The target is a DUF5615 family PIN-like protein from Verrucomicrobiota, and the sequence shown may be a single domain of it. The binding site comprises an exposed strand at its C-terminus, the preceding helix and nearby loops. The binder is a 67-residue minibinder.

Target sequence: MKFVVDAQLPPAMVRWLREAGHEAEHIEDAGLLQADDAAIWAHAERTGAAILTKDEDFAERAKTASGPSAVVWLRIGNAGNPELRAWFGPRLASIVQMAGEGSRIIEVI

Starting binder sequence: QPLPPVFRYAILAYDGDEVTGTIYFIDEDGEEAEYEREGRADDEEGHREFRREFRELIREFRRRRRQ

Predicted structure:
Amino acid sequence: MKFVVDAQLPPAMVRWLREAGHEAEHIEDAGLLQADDAAIWAHAERTGAAILTKDEDFAERAKTASGPSAVVWLRIGNAGNPELRAWFGPRLASIVQMAGEGSRIIEVI
Amino acid sequence: QPLPPVFRYAILAYDGDEVTGTIYFIDEDGEEAEYEREGRADDEEGHREFRREFRELIREFRRRRRQ
């Protein structure tokens, strides 16, 4: 699966996704660090990627905008990288399964 | 006696008007288990109500384990 990792998530998350067998890029590496949500959305749609974000605004956009992109909305508060990795890791397989079943918005708690 | 269920995580998955909430937990026998609830609403009020009820259910799972 392909992921675009939003600015409020750490670049380290790209490595974790790649170690799990997925394609991933951070918006910083895509040159989008100061881009608005519309530009990030367009990039993810163009590359066929799901957006991995903490931002509710992407989930709201997915309700009214068409495209192949899924939005994976992570409902975790402030966390350092070790805590975020421990939280995210067990959830990834279920996220991928639901995206593969056609879910456009995946809210992860 | 049996331990209360241990919450692991939950996912709300949306596909148009349909929403599925799944709670992943460890049951009283120590086995991985899922509890799934489906809803369908053609407006935002129905989706908000489903989310509210589902989040309350999550809190019940968390309360039993974290206390």

All structures and binding outcomes described here are computational estimates, and none has been measured.

In the starting model, the binder's first strand pairs with the target strand running from Arg104 to Ile109. Side chains on the binder's sheet meet target helix residues Pro90, Arg91, Ser94 and Met98, while the binder's helix approaches target Lys63, Arg75 and Ile109. Each mutant is made from, and compared with, the running best, initially the starting binder. Changes are written in binder numbering.

In the p.Tyr9Phe mutant, the binder's predicted hold on the target is essentially unchanged. Tyr9, on the first strand, rests against target Pro90, Arg91 and Ser94 and hydrogen-bonds to Ser94. Phenylalanine keeps the packing but lacks the hydroxyl, suggesting that the hydrogen bond adds little. The change is not retained.

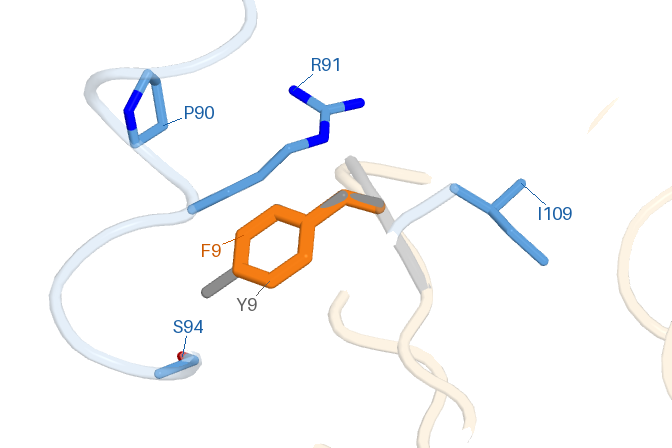
Close-up of p.Tyr9Phe with target Pro90, Arg91, Ser94 and Ile109, showing the old side chain in gray, the new one in orange and target residues in blue. Dashes in these pictures mark polar contacts in a single prediction; the text goes by what most predictions agree on, which may be fewer bonds.

Here p.Leu12Gln is examined, and predicted binding is diminished by it. Leu12, also on the first strand, pairs with target Glu107 through the backbone and lies against that residue. Glutamine preserves only the backbone pairing, so the loss of nonpolar packing is a plausible cause. Leu12 stays.

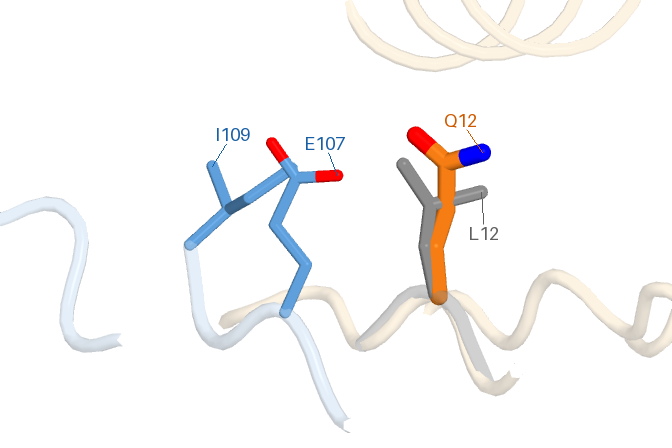
The p.Leu12Gln change beside target Glu107 and Ile109.

After p.Ile11Asn, the binder is expected to show a large loss in affinity relative to the running best. Ile11 sits midway along the pairing strand and contacts Ser94 and Met98 of the target helix. With asparagine, no reliable bound arrangement emerges, so new contacts cannot be assigned. A polar amide is probably a poor partner for the hydrophobic methionine, and the mutant is discarded.

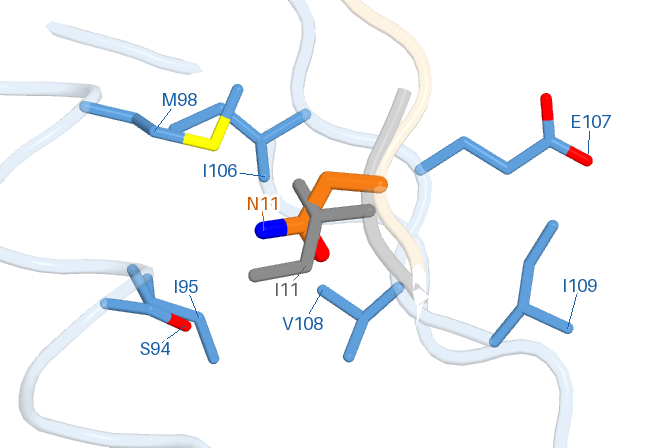
The p.Ile11Asn change with surrounding target residues, including Ser94, Ile95, Met98 and Ile106.

In the p.Ile11Pro mutant, the modelled hold on the target is far weaker, and the binder again cannot be placed with confidence. Proline is nonpolar, but it lacks isoleucine's reach and a backbone NH, and it tends to distort strands. Both replacements suggest a need for a hydrophobic, strand-favoring residue, and Ile11 is kept.

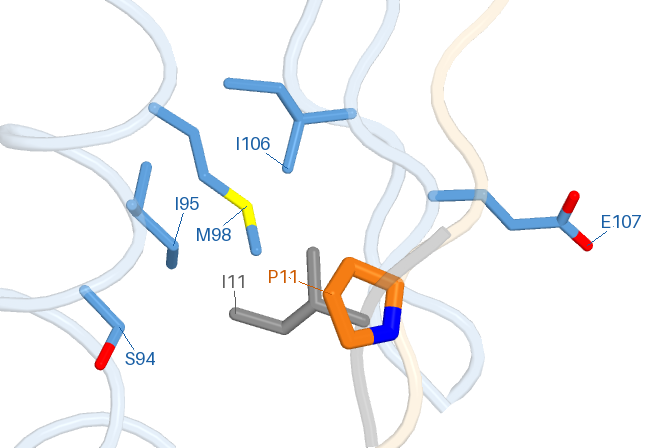
The p.Ile11Pro change with target Ser94, Ile95, Met98, Ile106 and Glu107.

With p.Tyr14Phe, computed binding is largely unaffected. Tyr14 forms backbone hydrogen bonds with target Arg104 and Ile105, packs against Ile105 and hydrogen-bonds to Glu107. Phenylalanine loses only the bond to Glu107, which gains a salt bridge with binder Arg51. The hydroxyl appears dispensable, but the change is not carried forward.

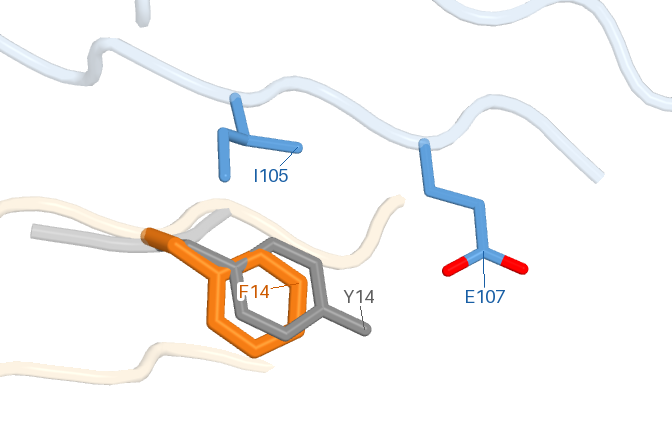
The p.Tyr14Phe change beside target Ile105 and Glu107.

After p.Tyr14Trp, predicted affinity is on a par with the running best. Like phenylalanine, tryptophan maintains the backbone pairing and covers target Ile105, while binder Arg51 takes over the contact with target Glu107. There is evidently room for a larger ring, without clear benefit, and Tyr14 stays.

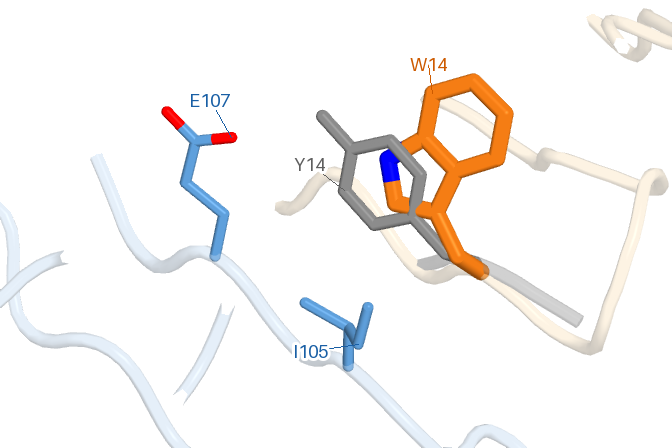
The p.Tyr14Trp change beside target Ile105 and Glu107.

In the p.Glu44Gln mutant, the binder's computed grip is about the same. Glu44, on the binder's helix, forms a salt bridge with target Lys63, whereas glutamine hydrogen-bonds to both Lys63 and Glu60. Either the neutral bonds compensate or this contact matters little. The starting binder remains the running best.

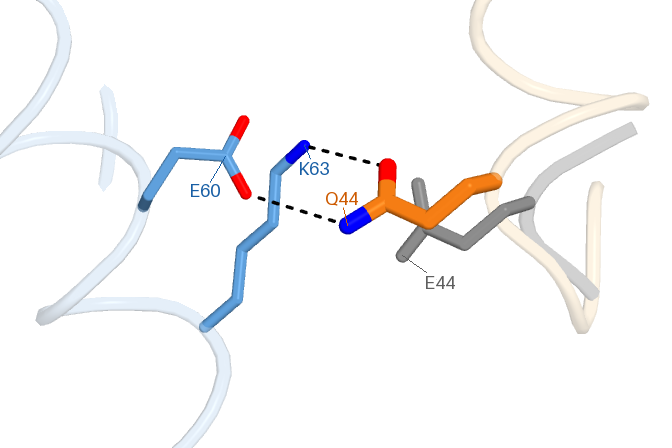
The p.Glu44Gln change with target Glu60 and Lys63.

Here p.Gly21Phe is examined, and predicted binding is enhanced by it. Position 21 lies on the second strand, where neither residue makes a persistent target contact. Elsewhere, binder Asp15 now meets target Gly102, and binder Arg51 replaces Tyr14 in bonding to target Glu107, although it also nears the like-charged Arg75. These shifts do not clearly explain the gain; replacing a flexible glycine may instead stabilize the binder's sheet. This mutant becomes the running best.

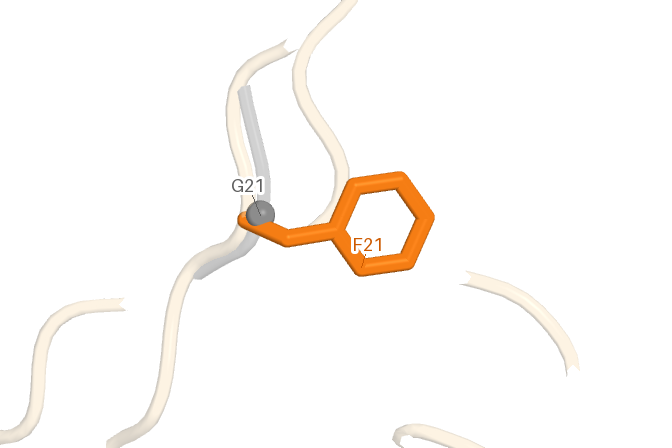
Close-up of p.Gly21Phe, with no target residue near enough to be drawn.

After p.Tyr9Phe is added to this background, expected affinity roughly matches the running best. As before, the ring stays against target Pro90, Arg91 and Ser94, and only the hydrogen bond to Ser94 disappears. Tyr9 is retained.

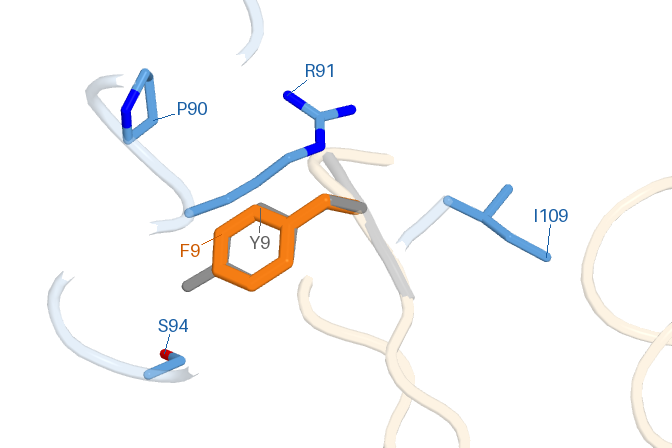
The p.Tyr9Phe change with target Pro90, Arg91, Ser94 and Ile109.

In the p.Ile58Phe mutant, the predicted hold on the target is weaker. Ile58 extends from the binder's helix to the target's C-terminal Ile109, but phenylalanine finds no lasting contact. Binder Asp15 also leaves target Gly102, while binder Ala13 and Tyr14 gain contacts with target Met98 and Glu107, respectively. The rigid ring may fit poorly where a branched aliphatic chain sits well, and the change is dropped.

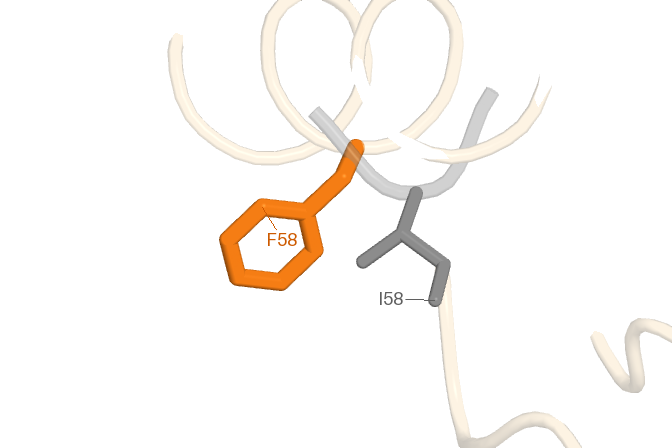
Close-up of p.Ile58Phe, with the old binder overlaid on the new pose and no target residue near enough to be drawn.

With p.Tyr14Leu, modelled binding is greatly diminished. Leucine keeps tyrosine's backbone bonds to target Arg104 and Ile105 and still touches Ile105, so the contacts do not account for the result. Since phenylalanine and tryptophan are tolerated in the starting background, a broad aromatic surface may matter more than hydrophobicity alone. Tyr14 stays.

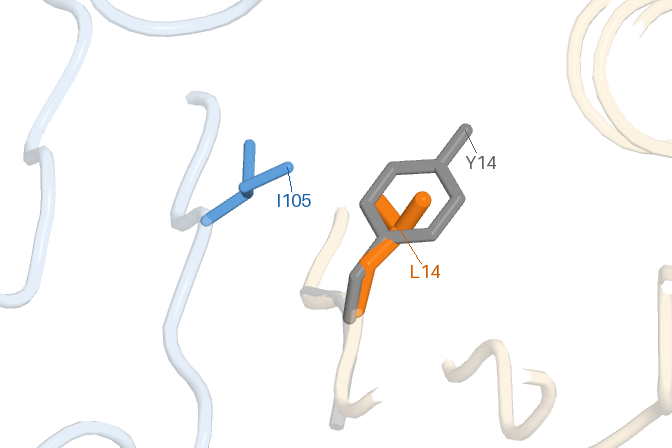
The p.Tyr14Leu change beside target Ile105.

After p.Tyr24Arg, the binder is predicted to lose much affinity. In the running best, Tyr24 on the second strand only grazes target Ser94 and Met98, and arginine just brushes Ser94. So small a difference hardly explains the loss. The ring may support the binder's sheet or shelter neighboring nonpolar contacts, and it is kept.

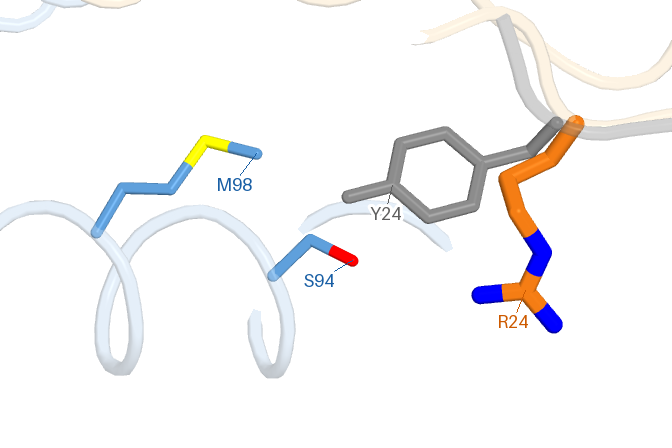
The p.Tyr24Arg change with target Ser94 and Met98.

In the p.Arg55Glu mutant, the binder's computed hold on the target is stronger. Arg55, on the helix, lies near the like-charged target Arg75 in the starting model and has no stable target contact in the running best. Glutamate forms a salt bridge with Arg75, and binder Phe7 and Ala13 gain packing against target Ile109 and Ile106, respectively. Charge complementarity is the likely reason. The p.Gly21Phe/p.Arg55Glu binder becomes the running best.

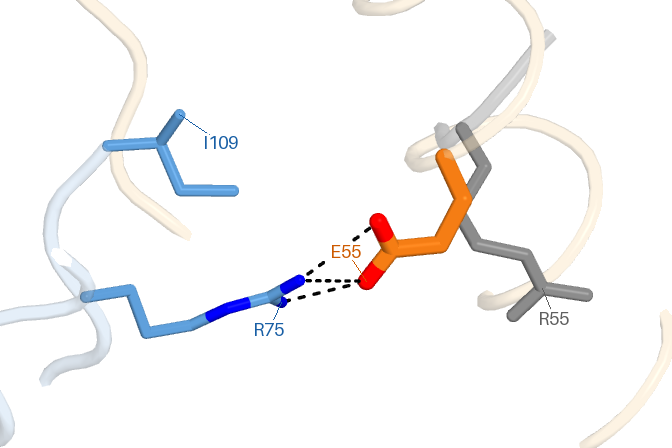
The p.Arg55Glu change with target Arg75 and Ile109.

Here p.Leu12Arg is examined, and predicted binding is sharply reduced by it. Arginine keeps the backbone pairing with target Glu107 and exchanges leucine's packing for a salt bridge. Binder Arg51 gains contacts with target Glu56 and Trp73, and binder Tyr14 with Lys63, but the Phe7 and Ala13 packing disappears. As with glutamine, a polar side chain seems unable to substitute for leucine, even when its charge is complementary. The mutant is discarded.

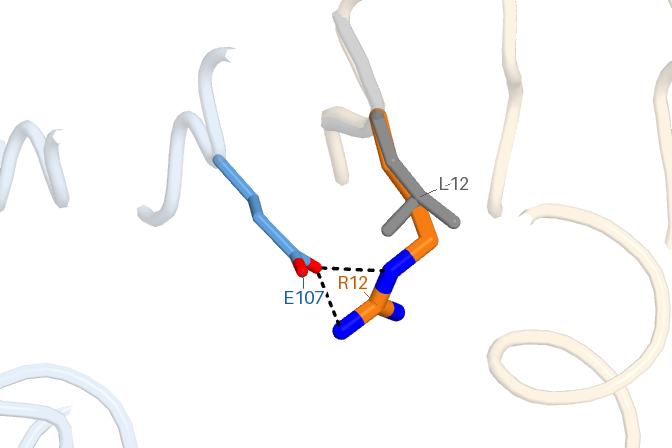
The p.Leu12Arg change beside target Glu107.

After p.Tyr14Ser, expected affinity falls far below that of the running best. Serine maintains the backbone bonds but no longer covers target Ile105. Binder Leu12, Ala13 and Asp15 also lose their packing against target Glu107, Ile106 and Gly102, respectively. An aromatic ring appears to anchor this end of the strand, and Tyr14 remains.

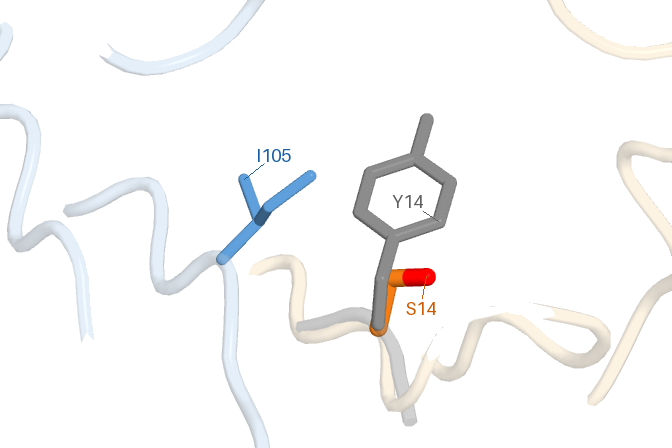
The p.Tyr14Ser change beside target Ile105.

In the p.Ala10Gln mutant, the predicted hold on the target is far weaker. Ala10 pairs with target Ile109 through the backbone, and with glutamine the complex has no dependable model. The longer polar chain may crowd the region where binder Phe7 and Ile58 meet Ile109. Alanine is kept.

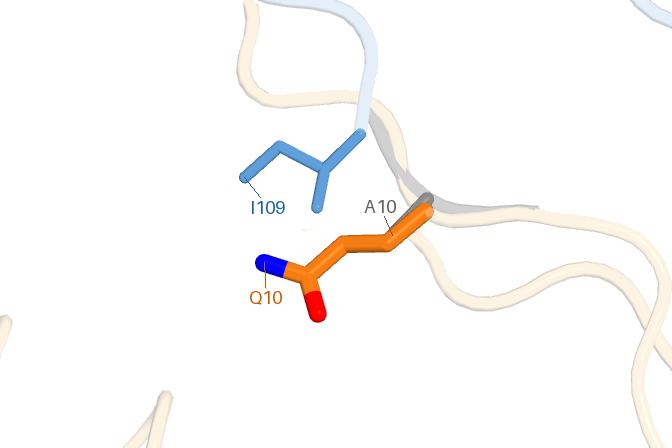
The p.Ala10Gln change beside target Ile109.

With p.Tyr9Glu, computed binding is greatly diminished. Glutamate retains the contact with target Arg91 and a hydrogen bond to Ser94, but loses tyrosine's packing against Ser94, and binder Ala13 slips off target Ile106. Together with the phenylalanine mutants, this suggests that the ring matters more than the hydrogen bond. The change is dropped.

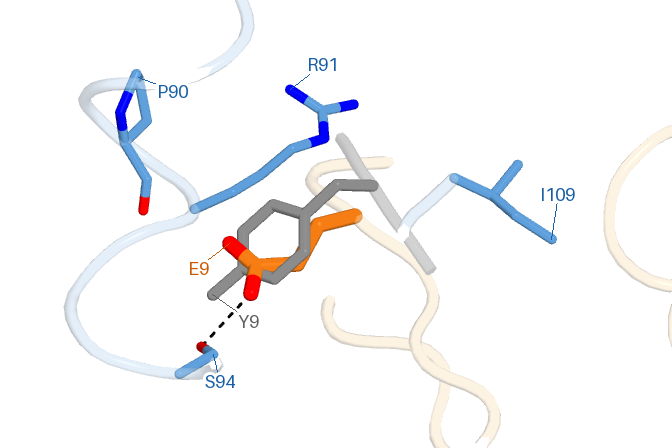
The p.Tyr9Glu change with target Pro90, Arg91, Ser94 and Ile109.

After p.Asp15Phe, the binder is predicted to show near parity with the running best. Asp15, on the first strand, touches target Gly102, whereas phenylalanine spreads across Glu101, Gly102 and Ser103. Binder Tyr14 gains a backbone bond to target Ser103, and binder Ala13 trades target Ile106 for Met98. Extra contact with this polar turn seems to add little, and the change is not retained.

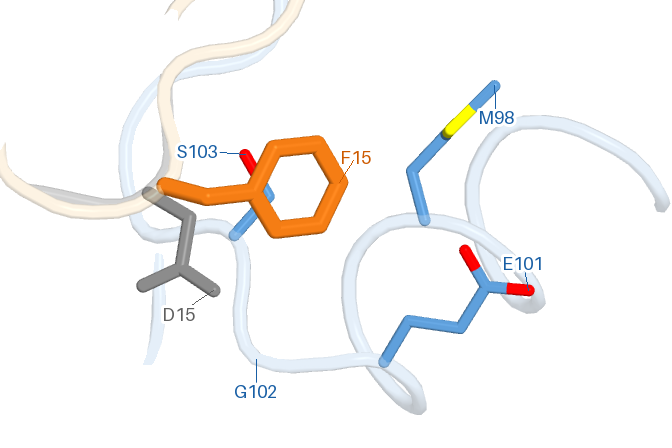
The p.Asp15Phe change with target Met98, Glu101, Gly102 and Ser103.

The best design overall is p.Gly21Phe/p.Arg55Glu. It is predicted to bind far better than the starting binder, and its interface is modelled with confidence.

Final binder sequence: QPLPPVFRYAILAYDGDEVTFTIYFIDEDGEEAEYEREGRADDEEGHREFRREFEELIREFRRRRRQ

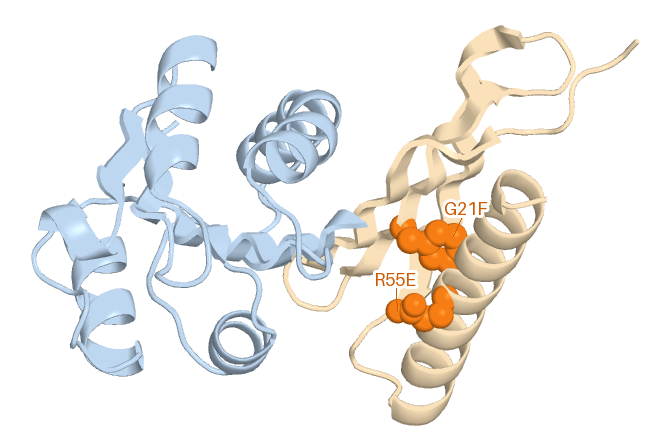
The whole final complex, with the target in pale blue, the binder in pale orange and the p.Gly21Phe/p.Arg55Glu side chains as orange spheres.

For this target, the predictions favor a binder strand that pairs with target Arg104 to Ile109 through the backbone at binder positions 10, 12 and 14. They favor aromatic rings at binder position 9, against target Arg91 and Ser94, and at position 14, over target Ile105, with no need for a hydroxyl at either. Between these, the preferred binder residues are a small alanine at 10, isoleucine at 11 facing target Met98, and leucine at 12 against target Glu107. On the binder's helix, the models favor glutamate at 55 opposite target Arg75 and isoleucine at 58 against target Ile109. On the second strand, they favor phenylalanine at 21 and tyrosine at 24, perhaps as structural support, while positions 15 and 44 appear more permissive. They disfavor polar or charged replacements at binder positions 9 to 12, proline at 11, non-aromatic residues at 14, arginine at 24 and phenylalanine at 58.